# Engineering an antibody Fv against flagellar protein FliT

The target is flagellar protein FliT from Vibrionaceae.

Target sequence: MSLDDVEVQMKHYIDSLEEFREVLFKRQLQWFELVEQQLDLMTPDKRREIAPYISEFNEDLAQLNTLIPNISEPLNHRLVLLRRYLNDD

Starting Fv, numbered sequentially along each chain: VH: QVQLRESGPGLVKPSQTLSLTCTVSGDPIIKKGIFWNWIRQRPGRGLEWIGYIEPDGITLYNPSLRSRIAISLETAKNQLSLRLSSVSAADTAIYYCARQVMRREGDLVVQYFDFWGQGTLVTVSS VL: DIQMTQSPSSLSASVGDRVTITCRASHNVLNQLNWYQQKPGKAPKLLIYAASRLHSGVPSRFSGSGSRTDFTLTISSLQPEDFAAYYCQQLGVWPFTFGQGTRLEIK

A model of the two together, with the target as the first chain:
């Protein structure tokens, strides 16, 4: 495997992370719809009781949505630096 | 036609709690695919998202303000509220409420704020 | 937080001009970008959602393009009612963030 092949594989890995984030984003809408359907089957008192737990879970999912760009951006920067190195020498 | 209107005191003292109400008319606040948001516009700093609440009381807050925010619904009055504790001069802003739609459009998830209130100025000063 | 940088910060133009405003995100926000118009003393008004989709009732002279990090709002032939502030908003990464705004003024 050459350094050019390494660059291509790095790009594929970064692209795969972004594709996964798109999947997670679609799953988030499905999650909101599912939760709404289940809450419709509950009494108002039960809905109020569980809402804070759903809110905490949604906050955790929102953090996951932030995590991938915080990882993929530094990786992309390292890819740009490798490409410049390969082109200069 | 959906209309939103913010109300509350225009002046709040430092360290106190800012409390605002948004009254929704022309549509019930209990509506699927709808999130009710608070946004503020501070002098020289532009627009800042505060957080939202869903009809069933499920919330999401901006992490920068999370420890000081409470958003709630008053369903009987078709209202949502914002409480922001321990205010300082940095919390002086125009506060808006807004309706967020989130839905499918073809293969995409789309989301946007289609109705906003007029905004209410809150000044934090001794 | 995702920084949303608009260019230019202000712009002078004449009625009939073609105007382009850009919005750059510090990280990939997918297609989750909206454009709003705000006139003095008024609430923001939705123009474009999902980067390029025109909101109902918005004149067709407004268009949006771009994806991921680089987005553009275009007004093809400026009208007197278009002089306002314009904001982009990303909803692809928590928390939602707005650009600093672009003020479009009469030349």
């Amino acid at each position: 495997m050459s350094l050019d092949d390494v660059e291509v594989q790095m790009k594929h890995y970064i692209d795969s992370l972004e594709e996964f984030r798109e999947v997670l984003f679609k799953r988030q809408l499905q999650w909101f719809e599912l939760v709404e359907q289940q809450l419709d089957l509950m009494t108002p008192d039960k809905r109020r009781e569980i809402a804070p737990y759903i809110s905490e879970f949604n906050e955790d999912l929102a953090q996951l949505n932030t995590l991938i760009p915080n990882i993929s951006e530094p990786l992309n920067h390292r890819l740009v630096l490798l490409r410049r190195y390969l082109n200069d020498d | 036609q959906v209309q939103l209107r913010e109300s509350g005191p225009g002046l709040v003292k430092p360290s106190q709690t800012l409390s605002l109400t948004c009254t929704v008319s022309g549509d019930p606040i209990i509506k699927k695919g709808i999130f009710w948001n608070w946004i503020r516009q501070r002098p020289g700093r532009g627009l800042e998202w505060i957080g939202y609440i869903e009809p069933d009381g499920i919330t999401l807050y901006n992490p920068s303000l999370r420890s000081r925010i409470a958003i709630s619904l008053e369903t009987a009055k078709n209202q949502l509220s914002l409480r922001l504790s321990s205010v300082s001069a940095a919390d002086t802003a125009i506060y808006y409420c807004a309706r967020q739609v989130m839905r499918r459009e073809g293969d995409l998830v789309v989301q946007y704020f289609d109705f906003w209130g007029q905004g209410t100025l809150v000044t934090v000063s001794s | 937080d995702i920084q949303m940088t608009q260019s230019p910060s202000s712009l002078s133009a004449s009625v009939g001009d073609r105007v382009t405003i850009t919005c750059r995100a510090s990280h990939n926000v997918l297609n989750q970008l909206n454009w709003y118009q705000q006139k003095p003393g008024k609430a923001p008004k939705l123009l474009i959602y999902a980067a390029s989709r025109l909101h109902s009732g918005v004149p067709s002279r407004f268009s949006g393009s771009g994806s991921r990090t680089d987005f553009t709002l275009t007004i093809s032939s400026l009208q007197p009612e278009d002089f306002a502030a314009y904001y982009c908003q990303q909803l692809g990464v928590w928390p939602f963030t707005f650009g600093q705004g672009t003020r479009l003024e009469i030349k």

All structures and outcomes described here are computed predictions, and none has been checked by experiment.

## VL N28Y/G92Q

The double replacement VL N28Y/G92Q ranks far lower than the starting design, which is the initial baseline. VL Asn28 hydrogen-bonds to target Glu18 and Arg21, while the backbone of VL Gly92 bonds to target Arg21 and Asn65. Larger side chains may crowd this polar network, but the variant cannot be placed reliably on FliT, and neither replacement can be blamed alone.

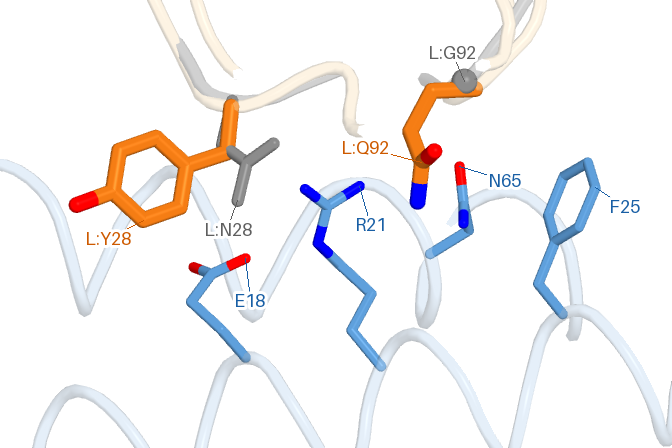
VL N28Y/G92Q overlaid on the baseline pose near target Glu18, Arg21 and Asn65, with old side chains gray, new ones orange and target residues blue. Only one of the repeated predictions is pictured each time, with dashes for its possible hydrogen bonds; the text counts only contacts that most of the models share.

## VL L30Y

VL L30Y is predicted to diminish binding sharply. VL Leu30 rests against target Arg21 and Glu22, whose side chains offer nonpolar stems beneath their charged tips. The tyrosine variant has no dependable modelled position, perhaps because a rigid ring fits this space poorly.

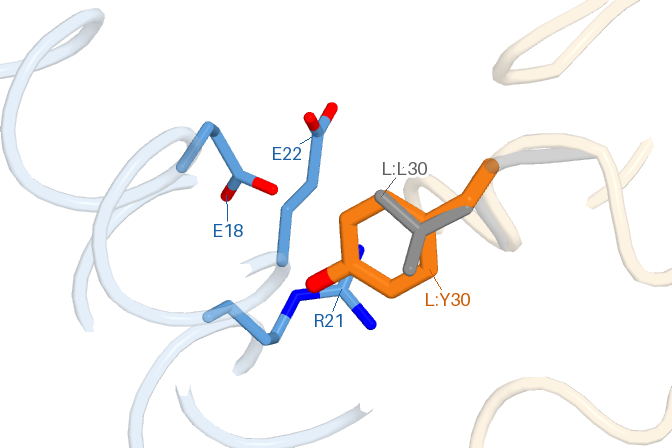
VL L30Y overlaid on the baseline pose beside target Glu18, Arg21 and Glu22.

## VH I58L/D107S and VL L30H

With VH I58L/D107S and VL L30H together, predicted affinity decreases greatly. VH Ile58 nestles against target Ala51, Ile54 and Ser55, whereas VH Asp107 only grazes target Lys26. The variant reshapes the first contact and again puts a ring at VL position 30. Either could be costly, but its binding geometry is uncertain and the effects cannot be separated.

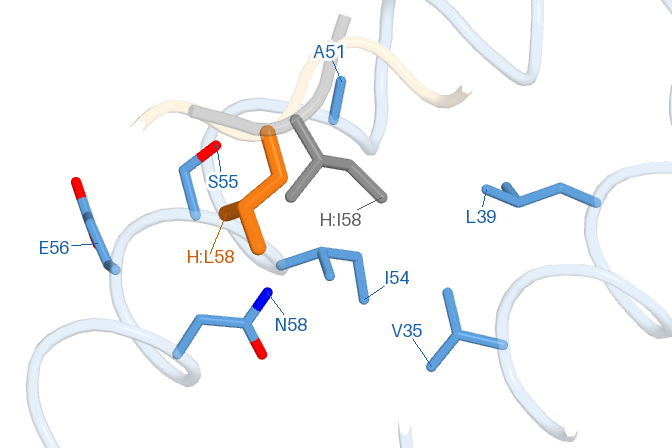
VH I58L superimposed on the baseline pose near target Ala51, Ile54 and Ser55.

## VH I58N

VH I58N ranks far below the baseline. Asparagine brings a polar amide to the largely nonpolar patch around target Ala51 and Ile54, and no reliable complex emerges. A likely reason is that it gives up isoleucine's close hydrophobic fit.

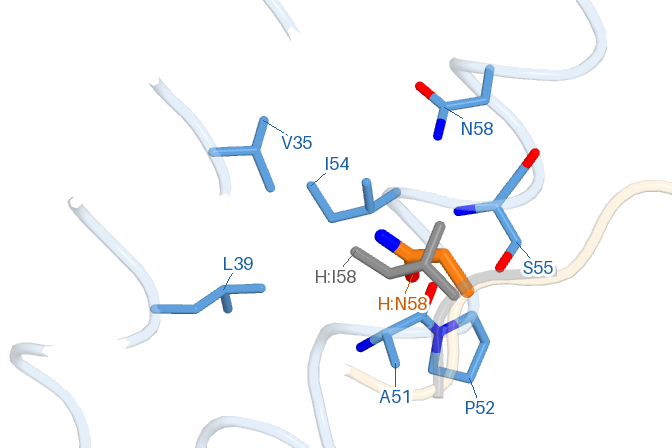
VH I58N overlaid on the baseline pose among target Leu39, Ala51, Ile54 and Ser55.

## VH I58M/D107G

Predicted affinity decreases steeply for VH I58M/D107G. Methionine is hydrophobic but lacks the branched shape that isoleucine presents to target Ala51, Ile54 and Ser55, and glycine may loosen CDR-H3 near target Lys26. Both explanations are tentative, since the new contacts cannot be assigned with confidence.

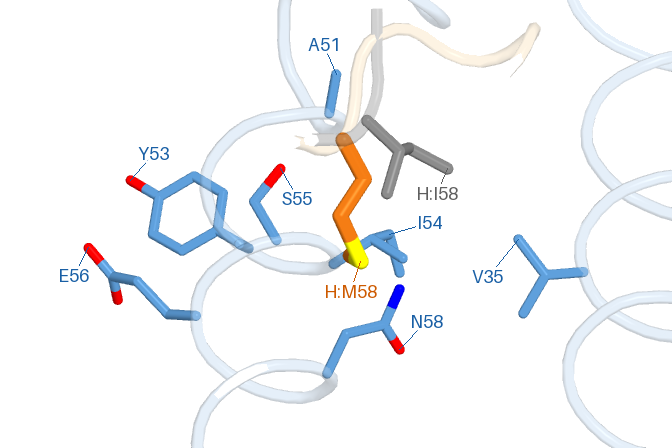
VH I58M superimposed on the baseline pose near target Val35, Ala51, Ile54 and Ser55.

## VH L60H

VH L60H ranks much lower, so the starting design remains the baseline. VH Leu60 lies against target Glu59. Histidine might seem a suitable partner for an acid, but it is mostly uncharged at neutral pH, and its flat, polar ring may reproduce leucine's packing poorly. The variant's placement is unresolved.

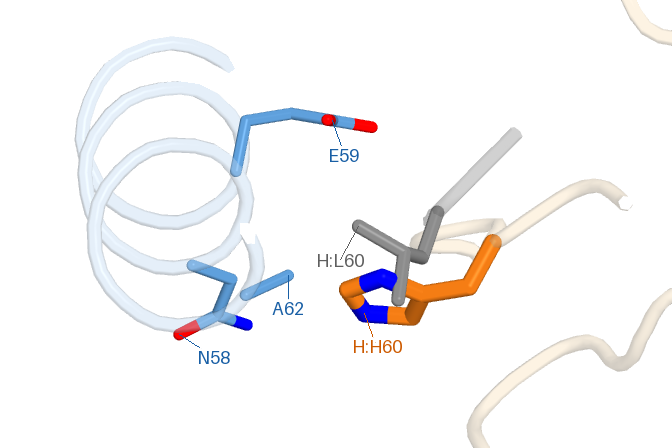
VH L60H with target Asn58, Glu59 and Ala62.

## VH K32S/G57E

VH K32S/G57E is predicted to boost binding and becomes the baseline. VH Lys32 leans on target Glu36 and forms a salt bridge with target Asp40; serine trades these contacts for a hydrogen bond to Glu36. VH Gly57 only brushes target Ala51 and Ser55, whereas glutamate reaches target Arg48 to form a salt bridge. VH Leu60 also gains contact with target Ala62. The new charge pair is a plausible contributor, although this comparison does not isolate it.

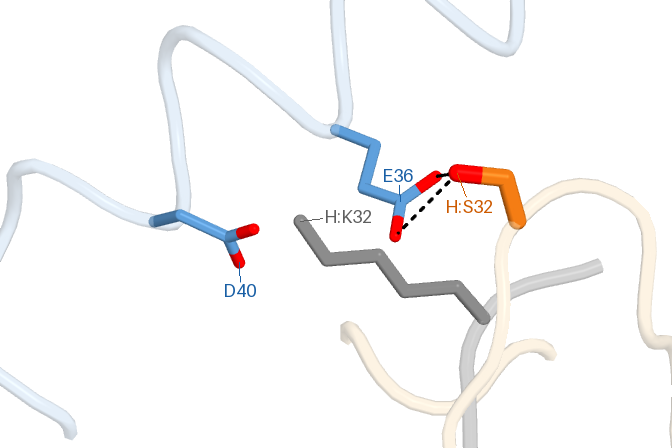
VH K32S with target Glu36 and Asp40.

## VH I58M

Made alone, VH I58M ranks far lower than the new baseline. Methionine keeps the contact with target Ile54 but loses those with Ala51 and Ser55. Hydrophobicity therefore appears insufficient: this site seems to favor isoleucine's compact shape, with its branch close to the backbone.

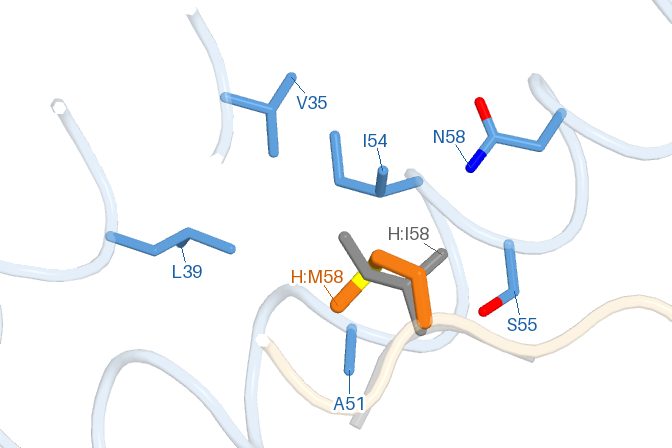
VH I58M with target Leu39, Ala51, Ile54 and Ser55.

## VL N28R/G92A

VL N28R/G92A causes a large decrease in predicted affinity. In the baseline, VL Asn28 bonds to target Glu18, and both replaced residues make backbone hydrogen bonds to target Arg21. Arginine could in principle pair with Glu18, yet no trustworthy arrangement is found. As with VL N28Y/G92Q, added bulk or the loss of glycine's backbone freedom may disturb the network.

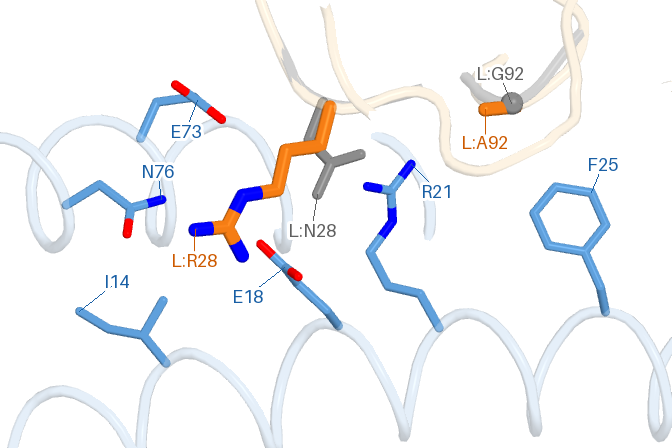
VL N28R/G92A overlaid on the baseline pose near target Glu18, Arg21 and Glu73.

## VH E54T/D56N and VL F96W

The combination of VH E54T/D56N and VL F96W ranks higher and is carried forward. VH Asp56 contacts target Leu39 but sits near the like charge of target Asp40. Neutral asparagine keeps the Leu39 contact and hydrogen-bonds to target Glu36, Asp40 and Arg47. VH Glu54 scarcely reaches target Phe32 and Asn58, while threonine lies against target Glu36 and bonds to it. Neither residue at VL position 96 makes a lasting target contact.

Elsewhere, VL His27 gains hydrogen bonds, VH Ser32 and Asp107 lose theirs, and VH Phe35 shifts from target Phe32 to Glu36. Relief of charge repulsion is an attractive explanation, but the credit belongs to the combination.

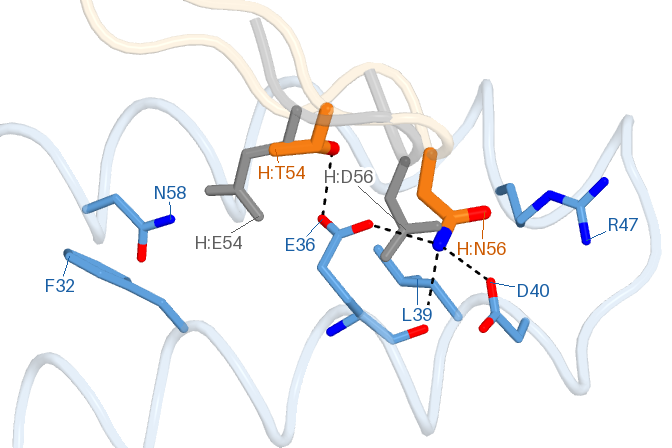
VH E54T/D56N with target Phe32, Glu36, Leu39, Asp40 and Arg47.

## VH L108I

Predicted affinity increases with VH L108I, which joins the baseline. Neither side chain touches FliT steadily, so direct contacts do not explain the gain. VH Phe35 returns to target Phe32, and the backbones of VH Gly33 and Asp107 bond to target Glu36 and Lys26, respectively, while VH Thr54 releases Glu36. Isoleucine may act indirectly by adjusting the shape of CDR-H3.

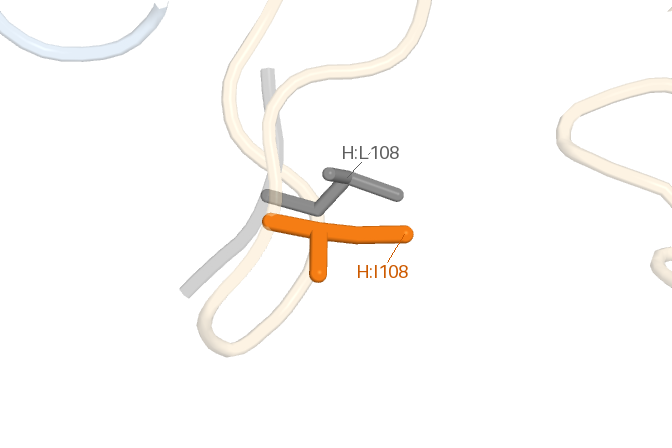
VH L108I, with the earlier binder overlaid on the variant's pose and no target residue near enough to draw.

## VH E57T

VH E57T is predicted to diminish binding. The salt bridge to target Arg48 disappears, and the shorter, neutral threonine merely skims target Ala51 and Ser55. Other contacts shift too, including the loss of VH Met102 against target Leu29. This single replacement supports the inference that the charge pair made by VH Glu57 is useful.

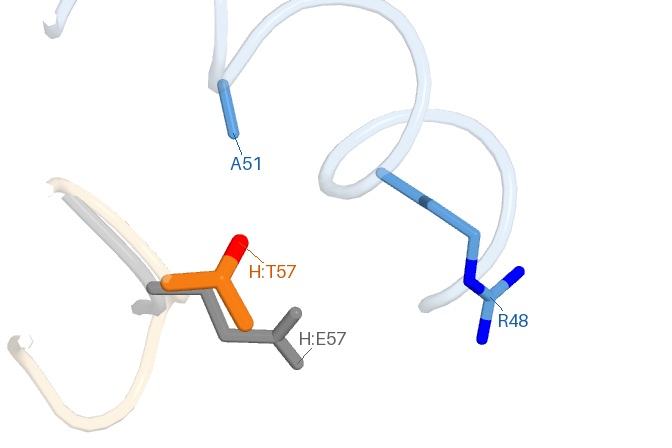
VH E57T with target Arg48 and Ala51.

## VH I58E

The VH I58E variant ranks far lower. In this baseline, VH Ile58 fits against target Leu39, Ile54 and Ser55; with glutamate, the complex cannot be modelled reliably. Burying a carboxylate beside those nonpolar side chains would probably cost both hydration and shape complementarity.

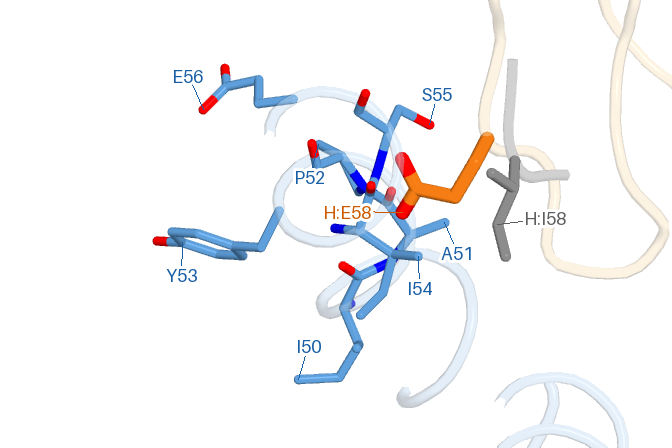
VH I58E superimposed on the baseline pose near target Ala51, Ile54 and Ser55.

## VH S32K/R104E

VH S32K/R104E leaves predicted affinity essentially unchanged and is not retained. Restoring VH Lys32 exchanges a hydrogen bond to target Glu36 for packing against it. VH residue 104 stays at the fringe of target Lys26 and Leu29 with either charge, and VH Tyr52 gains a hydrogen bond to target Asn58. Both replaced positions seem tolerant, although opposing effects could cancel.

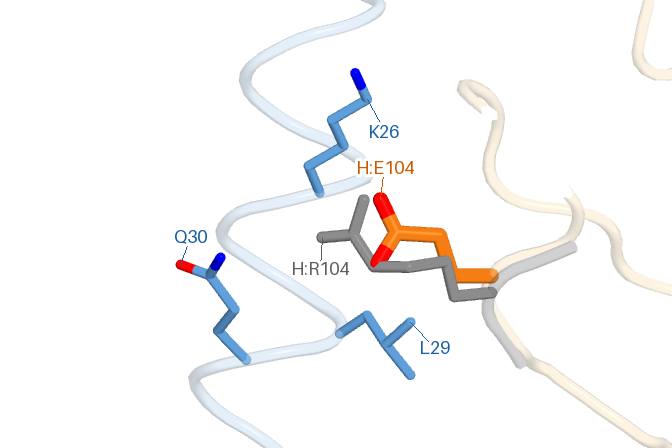
VH R104E with target Lys26, Leu29 and Gln30.

## VH T59F/V109L

For VH T59F/V109L, predicted affinity decreases. VH Phe59 preserves the backbone hydrogen bond to target Ser55 and adds packing against target Pro52 and Ser55. VH Leu109 keeps valine's contacts with target Phe25 and Leu29 but loses Lys26. The contact of VH Ile58 with target Ser55 and the salt bridge from VL Arg68 to target Glu18 also vanish, suggesting that extra local bulk disturbs the wider fit.

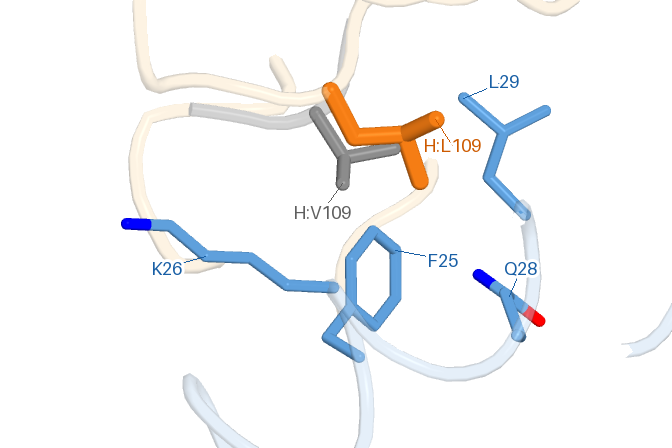
VH V109L with target Phe25, Lys26 and Leu29.

## VL H27K/V93Q

VL H27K/V93Q ranks lower than the baseline. VL Lys27 retains histidine's hydrogen bond to target Asn70 but rests against target Pro69 instead of Glu73. VL Gln93 gives up valine's contact with Pro69 to lie against target Thr66 and bond to its backbone. Meanwhile, the main-chain hydrogen bond between VL Trp94 and target Asn65 is lost. The new polar contacts apparently fail to repay such losses.

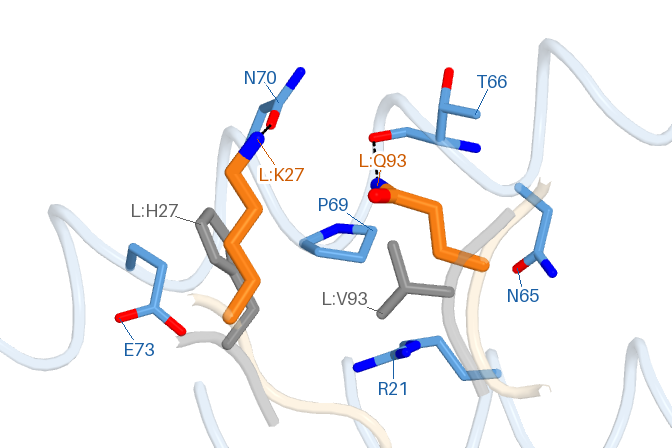
VL H27K/V93Q with target Asn65, Thr66, Pro69, Asn70 and Glu73.

## The final design and what FliT favors

The best design carries VH K32S/E54T/D56N/G57E/L108I and VL F96W, and it ranks far higher than the starting Fv.

Final sequence: VH: QVQLRESGPGLVKPSQTLSLTCTVSGDPIIKSGIFWNWIRQRPGRGLEWIGYITPNEITLYNPSLRSRIAISLETAKNQLSLRLSSVSAADTAIYYCARQVMRREGDIVVQYFDFWGQGTLVTVSS VL: DIQMTQSPSSLSASVGDRVTITCRASHNVLNQLNWYQQKPGKAPKLLIYAASRLHSGVPSRFSGSGSRTDFTLTISSLQPEDFAAYYCQQLGVWPWTFGQGTRLEIK

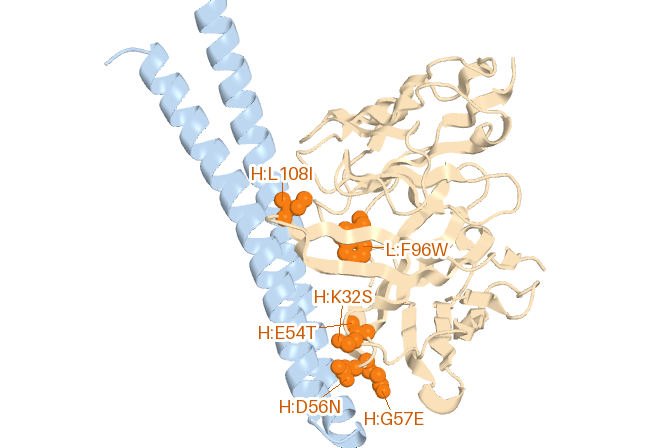
The whole final complex, with FliT pale blue, the Fv pale orange and side chains that differ from the start as orange spheres.

The predictions favor closely fitted aliphatic side chains against the FliT helices. The clearest case is VH Ile58 on target Leu39, Ile54 and Ser55, where methionine, asparagine and glutamate each rank far lower. Leucine is preferred to the rings tried at VH position 60 and VL position 30. VH Phe35, Met102 and Val109 cover the target's hydrophobic strip of Phe25, Leu29 and Phe32, though their individual contributions are not isolated.

Around this packing, the predictions favor complementary polar groups: an acid at VH position 57 for target Arg48 and, less certainly, a neutral amide at VH position 56 beside target Asp40. VL Asn28 and Gly92 are best kept small near target Glu18 and Arg21, and the backbone bonds from VL Trp94 to target Asn65 and Thr66 appear worth preserving. Isoleucine is favored at VH position 108 despite making no steady contact. The changes to avoid are those that reshape or add polarity to the aliphatic contacts, crowd the VL hydrogen bonds, or remove the salt bridge to target Arg48.